Changing a nanobody against a plasmid stabilization system protein

The starting design is a nanobody (VHH) whose CDR2 and CDR3 loops rest against helices and strands of its target, a plasmid stabilization system protein from Sphingobacteriaceae.

Target sequence: MSHPISVSKTALETFETIRNQIRERLGKKAVEDFERNTIKILTLIQQSPYMYKETELNPNIRKGLIKKVSSVFYEIKSDRIEVLFFWDNRQEPML

Starting design: QVQLQESGGGLVQAGGSLRLSCAASGNTLSIYTMGWYRQAPGKEREFVAGISVLGIADYADSVKGRFTISRDNAKNTVYLQMNSLKPEDTAVYYCAVGPGASIRSPSSVNYWGQGTQVTVSS

A model of the two together, with the target as the first chain:
């Protein structure tokens, strides 16, 4: 039972921001690692959407982990998995 | 249901360039990885390049540095810029779209285009 993944405009913008920050601080190899790990996590979420727990303050939003670098926040809808935004784990958590 | 419309194939001399386009249409596109496979005569269809809706690109080793994949999310269109073309790049190129985070495996592809011929003469 695999739902398609969709990505919001905010998710695109936050992903690009994090990717650029990684490039500036850590260089090209770190960007490649981040991209590969992001693909792995999205693949796992698509295969097992409920594997990550709901956030405490918003029960419709789940938080997946991309190694030590970033979190991905997503919602399971009736016909799709919607990626809402990415968060840099080196900043203060929002959810 | 997703429908794919390819364009940009043709005949080009070795060292030349071509740009392929594939527009995806359909009700409520949830697909986030689009890309290209190719099949030369007598060979199996092989992965060329893919790009997620996040803009994460993936390339076969044989085309890295020569081909660039990109997408325009507003138009649901994927592009393949093919530079420094070699006779070995001669193949039918197929647009490929899958709901997963990667289309590196043919089993991850849900929709295939009809194919466009690319011929690179020496």
């Amino acid at each position: 039972m695999s739902h398609p993944i969709s990505v919001s405009k905010t998710a695109l913008e936050t992903f690009e921001t994090i990717r650029n920050q990684i490039r500036e601080r850590l260089g090209k190899k770190a960007v490649e690692d981040f991209e590969r790990n992001t693909i792995k996590i999205l693949t796992l979420i698509q295969q097992s959407p409920y594997m990550y727990k709901e956030t405490e303050l918003n029960p419709n939003i789940r938080k997946g982990l991309i190694k030590k670098v970033s979190s991905v926040f997503y919602e399971i809808k009736s016909d799709r998995i919607e990626v809402l935004f990415f968060w840099d784990n080196r900043q203060e958590p929002m959810l | 249901q997703v429908q794919l419309q390819e364009s940009g194939g043709g005949l080009v001399q070795a060292g030349g360039s071509l740009r392929l386009s594939c527009a995806a249409s359909g009700n409520t596109l949830s697909i986030y990885t689009m890309g290209w496979y190719r099949q030369a005569p007598g060979k199996e269809r092989e992965f060329v390049a893919g790009i997620s809706v996040l803009g994460i690109a993936d390339y076969a080793d044989s085309v890295k540095g020569r081909f660039t994949i990109s997408r325009d999310n507003a138009k649901n269109t994927v592009y393949l810029q093919m530079n420094s073309l070699k006779p070995e790049d001669t193949a039918v190129y197929y647009c490929a779209v899958g709901p997963g985070a990667s289309i590196r495996s043919p089993s991850s592809v849900n929709y295939w285009g009809q194919g466009t011929q690319v011929t690179v003469s020496s």

Numbering is sequential along each chain and follows no antibody scheme. In CDR2, binder Val53, Leu54 and Ile56 cover a largely hydrophobic patch around target Val7, Phe15, Ile39 and Phe86. In CDR3, binder Pro99 meets target Pro4 and Gln46, and binder Ala101 meets target Ile39.

All structures and outcomes here are computed, and none has been checked by measurement. Each design changes the template, meaning the best binder so far.

1. What does A101F do, given that binder Ala101 rests on target Ile39? Result: The ranking is about level, and the template stays. The new ring reaches target Ile5 and Leu42 as well as Ile39, so there seems to be room here but little reward for filling it.

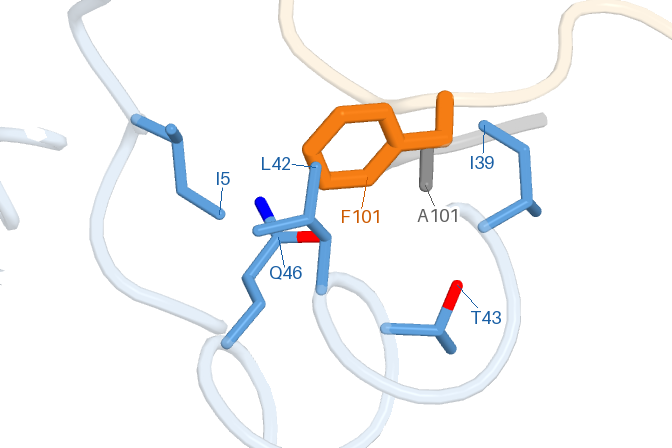
A101F beside target Ile39 and Leu42, with the old side chain gray, the new one orange and target residues blue. Throughout, dashed lines are the polar contacts of just the one model drawn; the discussion ignores those that don't recur across predictions.

2. How does S30T/L54Q/G100A fare? Binder Leu54 lies against target Val7, Phe15 and Phe86, while binder Ser30 and Gly100 graze target Ser6 and Gln46, respectively. Result: It ranks far worse and is dropped. No reliable pose emerges. A polar glutamine may suit the hydrophobic patch poorly, though the other changes could contribute.

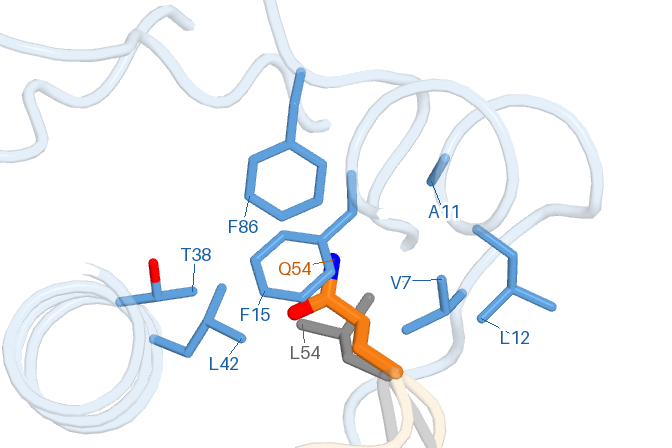
L54Q overlaid on the template's pose, near target Val7, Phe15 and Phe86.

3. What follows from L54W/I56W? Both old residues touch target Phe15, and binder Ile56 also meets target Glu35, Thr38 and Ile39. Result: The predicted effect is strongly negative, so the template stands. The binder cannot be placed with confidence, perhaps because two indole rings crowd the patch.

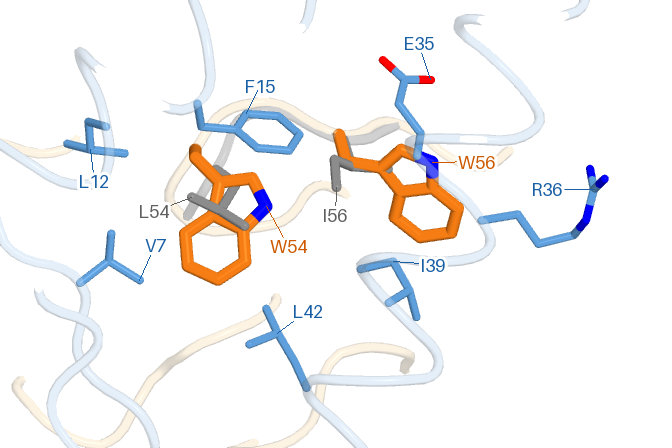
L54W/I56W overlaid on the template's pose, near target Phe15, Glu35 and Ile39.

4. What about V53M/L54W, which replaces two binder residues lying on target Val7? Result: This design ranks far worse and is set aside. Its pose is uncertain. Tryptophan at 54 is shared with the previous design and is a plausible cause, though neither isolates it.

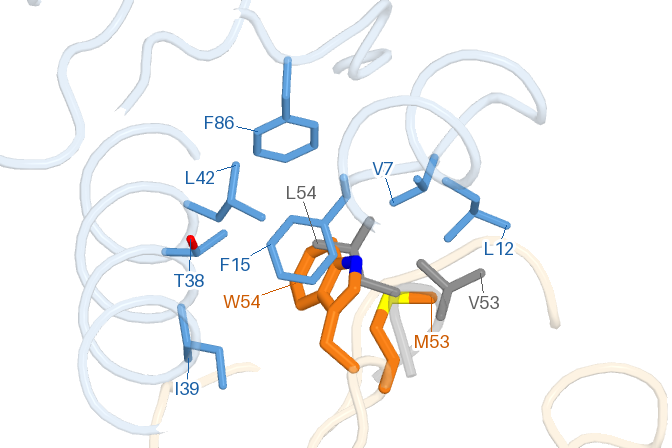
V53M/L54W with target Val7, Leu12 and Phe15.

5. Where does V53L/L54Y/G55S rank? It alters the same pair plus binder Gly55, which brushes target Arg19. Result: It ranks far worse, leaving the template unchanged. There is no dependable pose to interpret, but added bulk at three consecutive positions may keep CDR2 from seating.

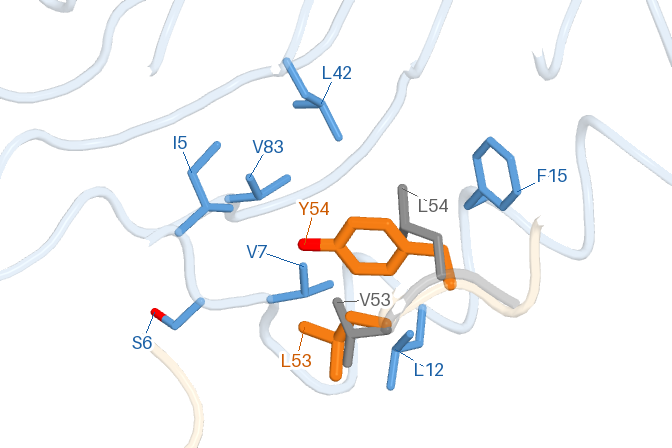
V53L/L54Y overlaid on the template's pose, near target Val7, Leu12 and Phe15.

6. What happens with P99W/A101L? Binder Pro99 touches target Pro4 and hydrogen-bonds through its backbone to target Gln46, while binder Ala101 meets target Ile39. Result: The predicted effect is neutral, and neither change is kept. The tryptophan only skims target Pro4 and Gln46, the leucine meets target Leu42 and Thr43, and the backbone of binder Gly55 bonds to target Arg19. Gains and losses may cancel.

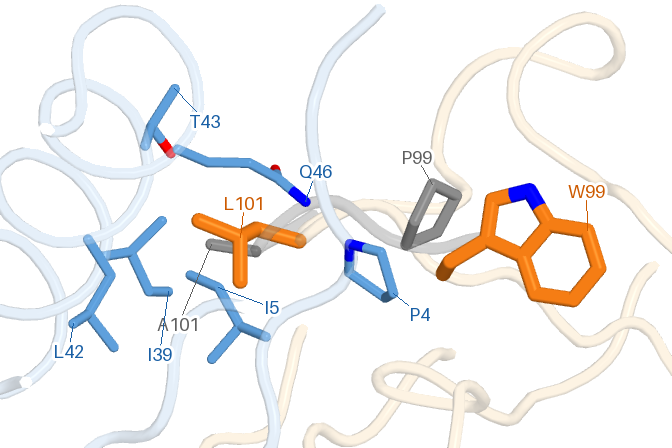
P99W/A101L with target Pro4, Leu42, Thr43 and Gln46.

7. Does A101W, replacing the alanine on target Ile39, move the ranking? Result: It hardly moves, and the template remains. The indole contacts target Ile5, Ile39 and Leu42 and hydrogen-bonds to that leucine's backbone, while binder Gly55 again bonds to target Arg19. These extra contacts bring no evident advantage.

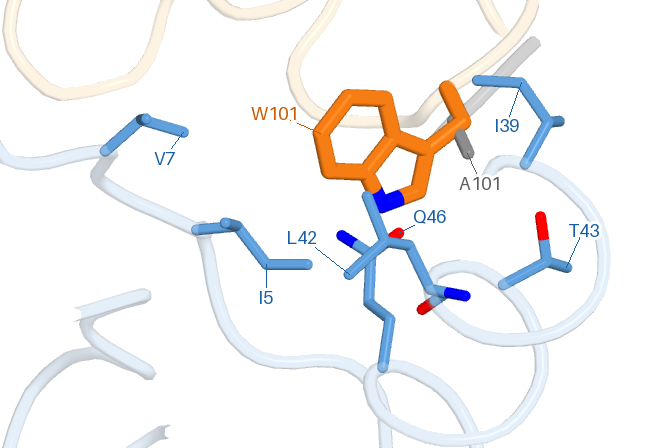
A101W with target Ile5, Ile39 and Leu42.

8. What does S30G do in CDR1, where binder Ser30 lightly touches target Ser6? Result: It ranks far better and becomes the template. The glycine merely grazes target Pro4, but binder Tyr32 gains contact with target Val7, binder Ala101 reaches target Leu42, and the backbone of binder Leu54 bonds to target Arg19. Glycine's flexibility may let the loops settle more favorably.

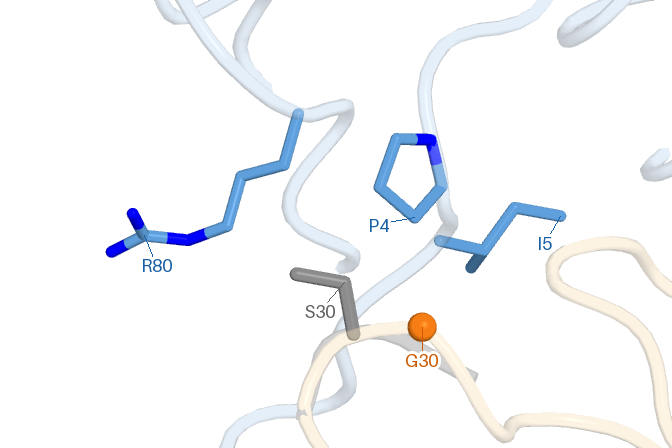
S30G with target Pro4, Ile5 and Arg80.

9. How does L29F/G100S compare? Binder Leu29 skims target Pro4, Asp79 and Arg80, and binder Gly100 skims target Ile5 and Gln46. Result: The predicted effect is negative, and the pair is discarded. The phenylalanine lies against target Arg80, the serine brushes target Gln46, and binder Ala101 regains target Ile39. These contacts do not explain the decline.

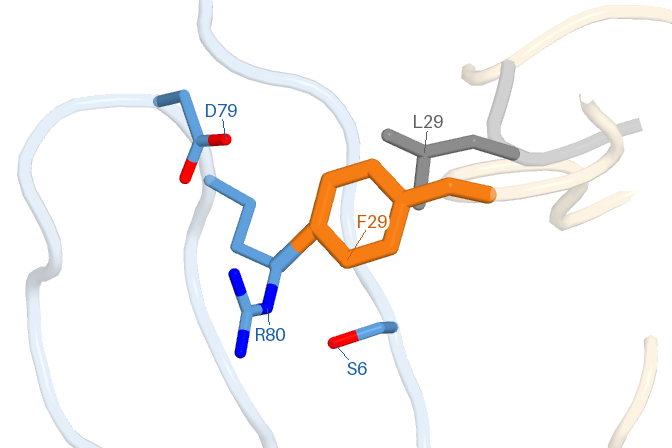
L29F with target Ser6, Asp79 and Arg80.

10. What comes of Y32L/P99R/G100T? Binder Tyr32 covers target Ile5 and Val7, binder Pro99 touches target Pro4 and shares a backbone hydrogen bond with target Ile5, and binder Gly100 grazes target Ile5 and Gln46. Result: The design ranks better, and all three changes enter the template. The leucine keeps target Ile5, the arginine's backbone bonds to target Gln46, and the threonine brushes that same residue. Binder Ala101 regains target Ile39. No single change can be credited.

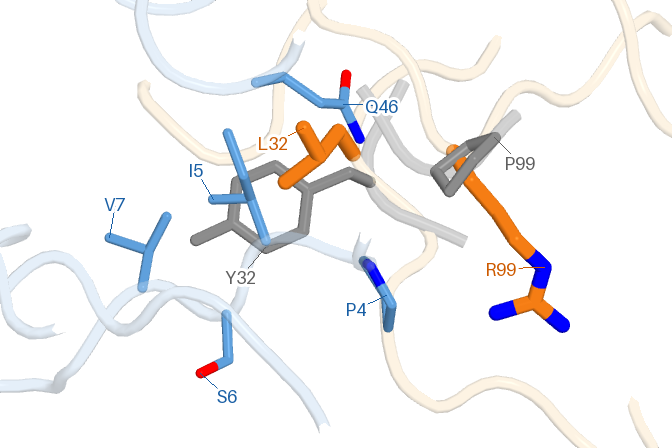
Y32L/P99R with target Pro4, Ile5, Val7 and Gln46.

11. Does L32I matter, with binder Leu32 resting on target Ile5? Result: It ranks worse, so leucine stays. The isoleucine touches target Ile5 and Ser6, binder Val53 reaches target Leu12, and CDR3 gains backbone hydrogen bonds, but binder Ala101 loses target Ile39. Branching nearer the backbone may alter how the loops sit.

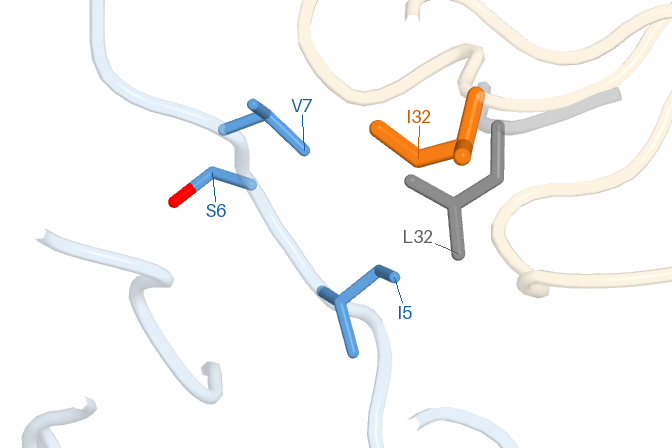
L32I with target Ile5, Ser6 and Val7.

12. What is the effect of G30P/G55D/I56L? Binder Gly30 grazes target Pro4 and Ile5, the backbone of binder Gly55 bonds to target Arg19, and binder Ile56 contacts target Phe15, Glu35, Thr38 and Ile39. Result: The predicted effect is strongly negative, and nothing is kept. The pose shifts, with the proline skimming target Ser6, the aspartate lacking a stable contact, and the leucine missing target Thr38. Replacing both glycines may restrict the loops, though I56L could also be responsible.

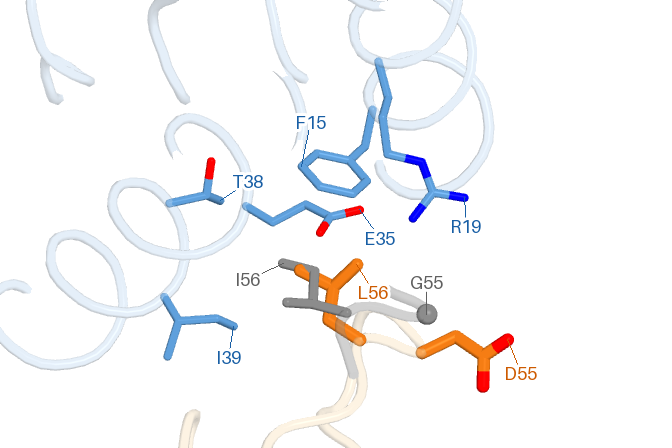
G55D/I56L with target Phe15, Arg19 and Thr38.

13. Where does L32F/L54M rank, when binder Leu32 meets target Ile5 and binder Leu54 meets target Phe15 and Phe86? Result: It roughly ties with the template, which stays. Both positions keep their partners, and the methionine adds target Leu12 and a backbone bond to target Arg19. Binder Val53 and Arg99 gain contacts, while binder Ala101 loses target Ile39. Flexible, nonpolar methionine seems an acceptable substitute in this combination.

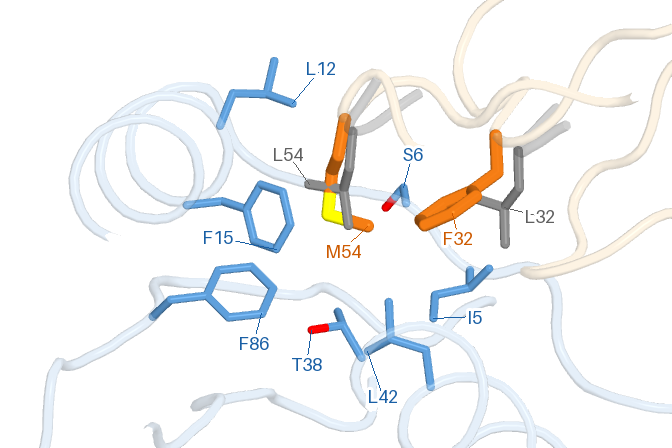
L32F/L54M with target Ile5, Leu12, Phe15 and Phe86.

14. How does S52L/G55H fare? Binder Ser52 brushes target Ile39, and binder Gly55 bonds through its backbone to target Arg19. Result: The predicted effect is positive, making this the template. The leucine lightly touches target Ile39 and Leu42, and the histidine keeps the backbone bond. More nonpolar surface beside the patch may help, but the contacts change too little to tell.

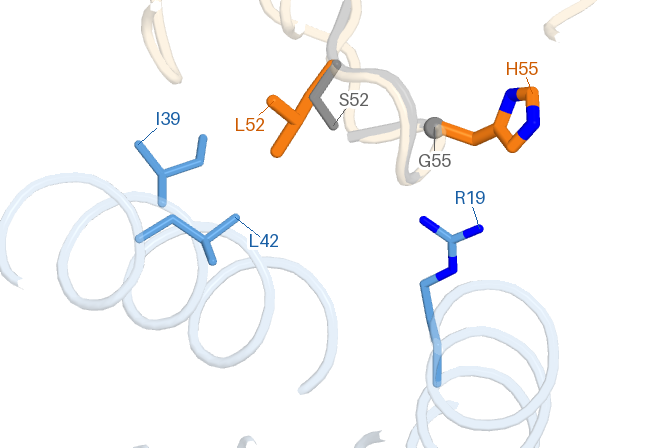
S52L/G55H with target Arg19, Ile39 and Leu42.

15. What happens when A101K replaces the alanine against target Ile39? Result: The design ranks far worse, so alanine remains. The binder adopts a different pose, with the lysine touching target Leu12 and hydrogen-bonding to the backbone of target Val7. Since large nonpolar residues are tolerated here in earlier designs, charge is a likelier cause than size.

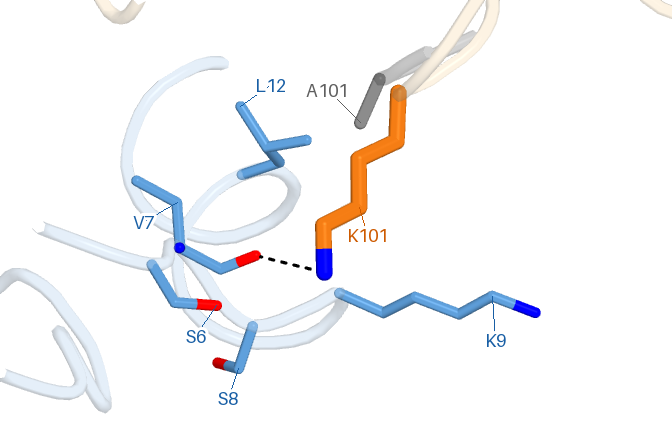
A101K near target Val7 and Leu12, with the old binder overlaid on the new pose.

16. What does I56L do alone, where binder Ile56 meets target Phe15, Glu35, Thr38 and Ile39? Result: It ranks far worse and is not kept. The leucine loses target Thr38 and gains target Arg19, retaining the other partners. The two side chains are isomers, so this helical surface probably selects for isoleucine's shape.

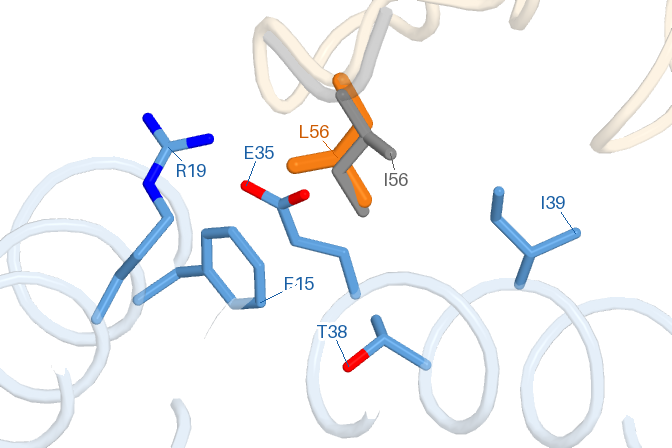
I56L with target Phe15, Arg19, Thr38 and Ile39.

17. What about L32Y/L54M/R99S? Binder Leu32 touches target Ile5, binder Leu54 now covers target Leu12, Phe15 and Phe86, and the backbone of binder Arg99 bonds to target Gln46. Result: A strongly negative predicted effect leaves the template in place. The tyrosine adds target Val7, and the serine adds target Pro4. The methionine gains target Val7, Leu42 and a backbone bond to target Arg19, but loses target Phe86. That loss may matter, although L54M is tolerated in design 13, which points to the combination.

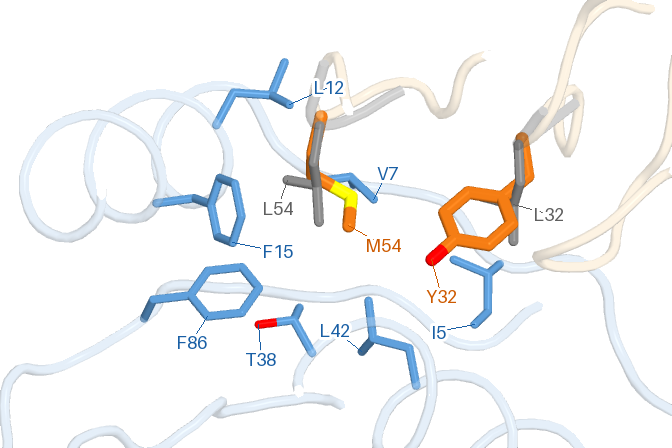
L32Y/L54M with target Ile5, Val7, Phe15 and Phe86.

18. How does L32F/L54F compare, replacing one leucine on target Ile5 and another on target Leu12, Phe15 and Phe86? Result: It ranks far worse, and both leucines stay. Each ring keeps the old partners and adds target Val7 and Leu42, so lost contacts are not the explanation. With L32F tolerated in design 13, a rigid ring at 54 is the likelier problem.

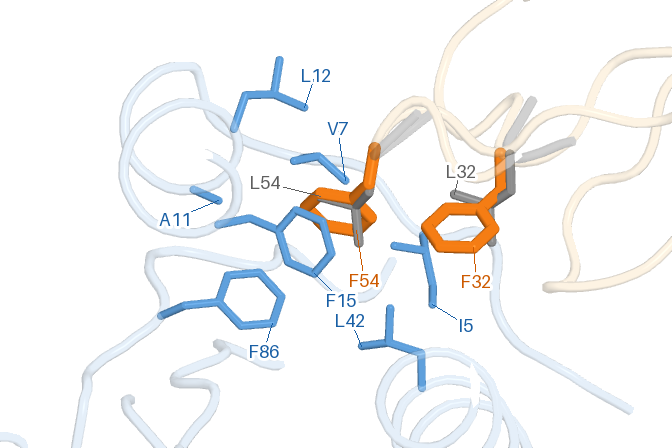
L32F/L54F with target Ile5, Val7, Phe15 and Leu42.

19. What follows from I56R, at the binder position facing target Phe15, Glu35, Thr38 and Ile39? Result: The predicted effect is strongly negative, and the template holds. No trustworthy pose is found. Despite nearby target Glu35, a long, charged side chain probably fits this largely nonpolar site poorly.

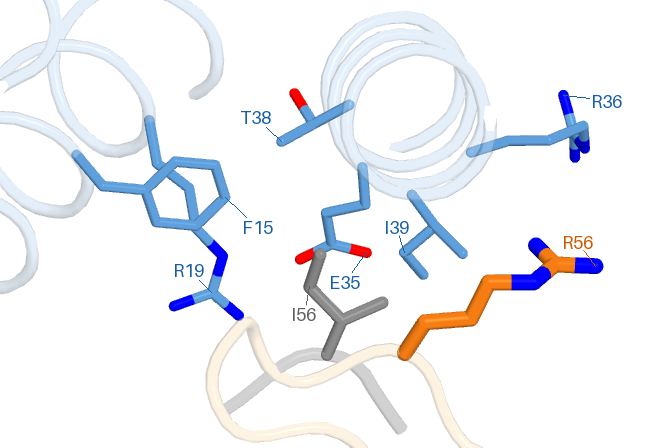
I56R with target Phe15, Glu35, Thr38 and Ile39.

The best overall is design 14, which carries S30G/Y32L/S52L/G55H/P99R/G100T. It ranks far better than the start, and its interface is predicted with confidence.

Final design: QVQLQESGGGLVQAGGSLRLSCAASGNTLGILTMGWYRQAPGKEREFVAGILVLHIADYADSVKGRFTISRDNAKNTVYLQMNSLKPEDTAVYYCAVGRTASIRSPSSVNYWGQGTQVTVSS

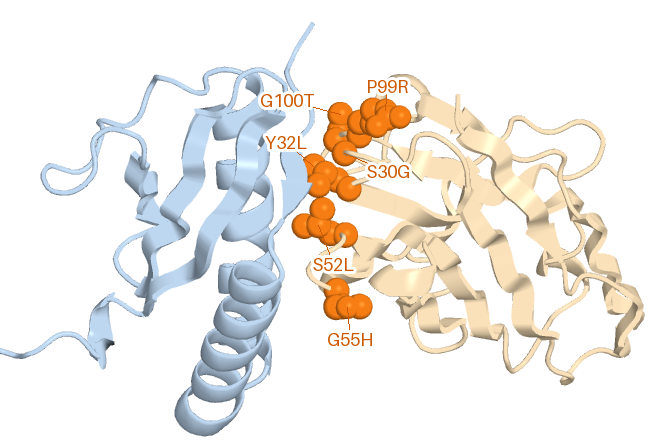
The final complex, with the target pale blue, the binder pale orange and side chains that differ from the start as orange spheres.

The predictions favor an aliphatic CDR2 core: binder Val53 on target Val7, binder Leu54 on target Leu12, Phe15 and Phe86, and binder Ile56 on target Phe15, Glu35, Thr38 and Ile39. In CDR1 they favor glycine at 30, the only improvement traced to a single change, and leucine over isoleucine at 32, against target Ile5. Binder His55 and Arg99 bond to target Arg19 and Gln46 through their backbones. Like binder Leu52 and Thr100, they arrive in favorable combinations, so the value of each side chain is uncertain. At binder position 101, alanine is enough to meet target Ile39.

The predictions argue against leucine or arginine at binder position 56 and lysine at 101. They also disfavor every design with glutamine or an aromatic residue at 54, although those changes always come with others. Across this surface, a matching shape appears to do more for predicted binding than additional contacts.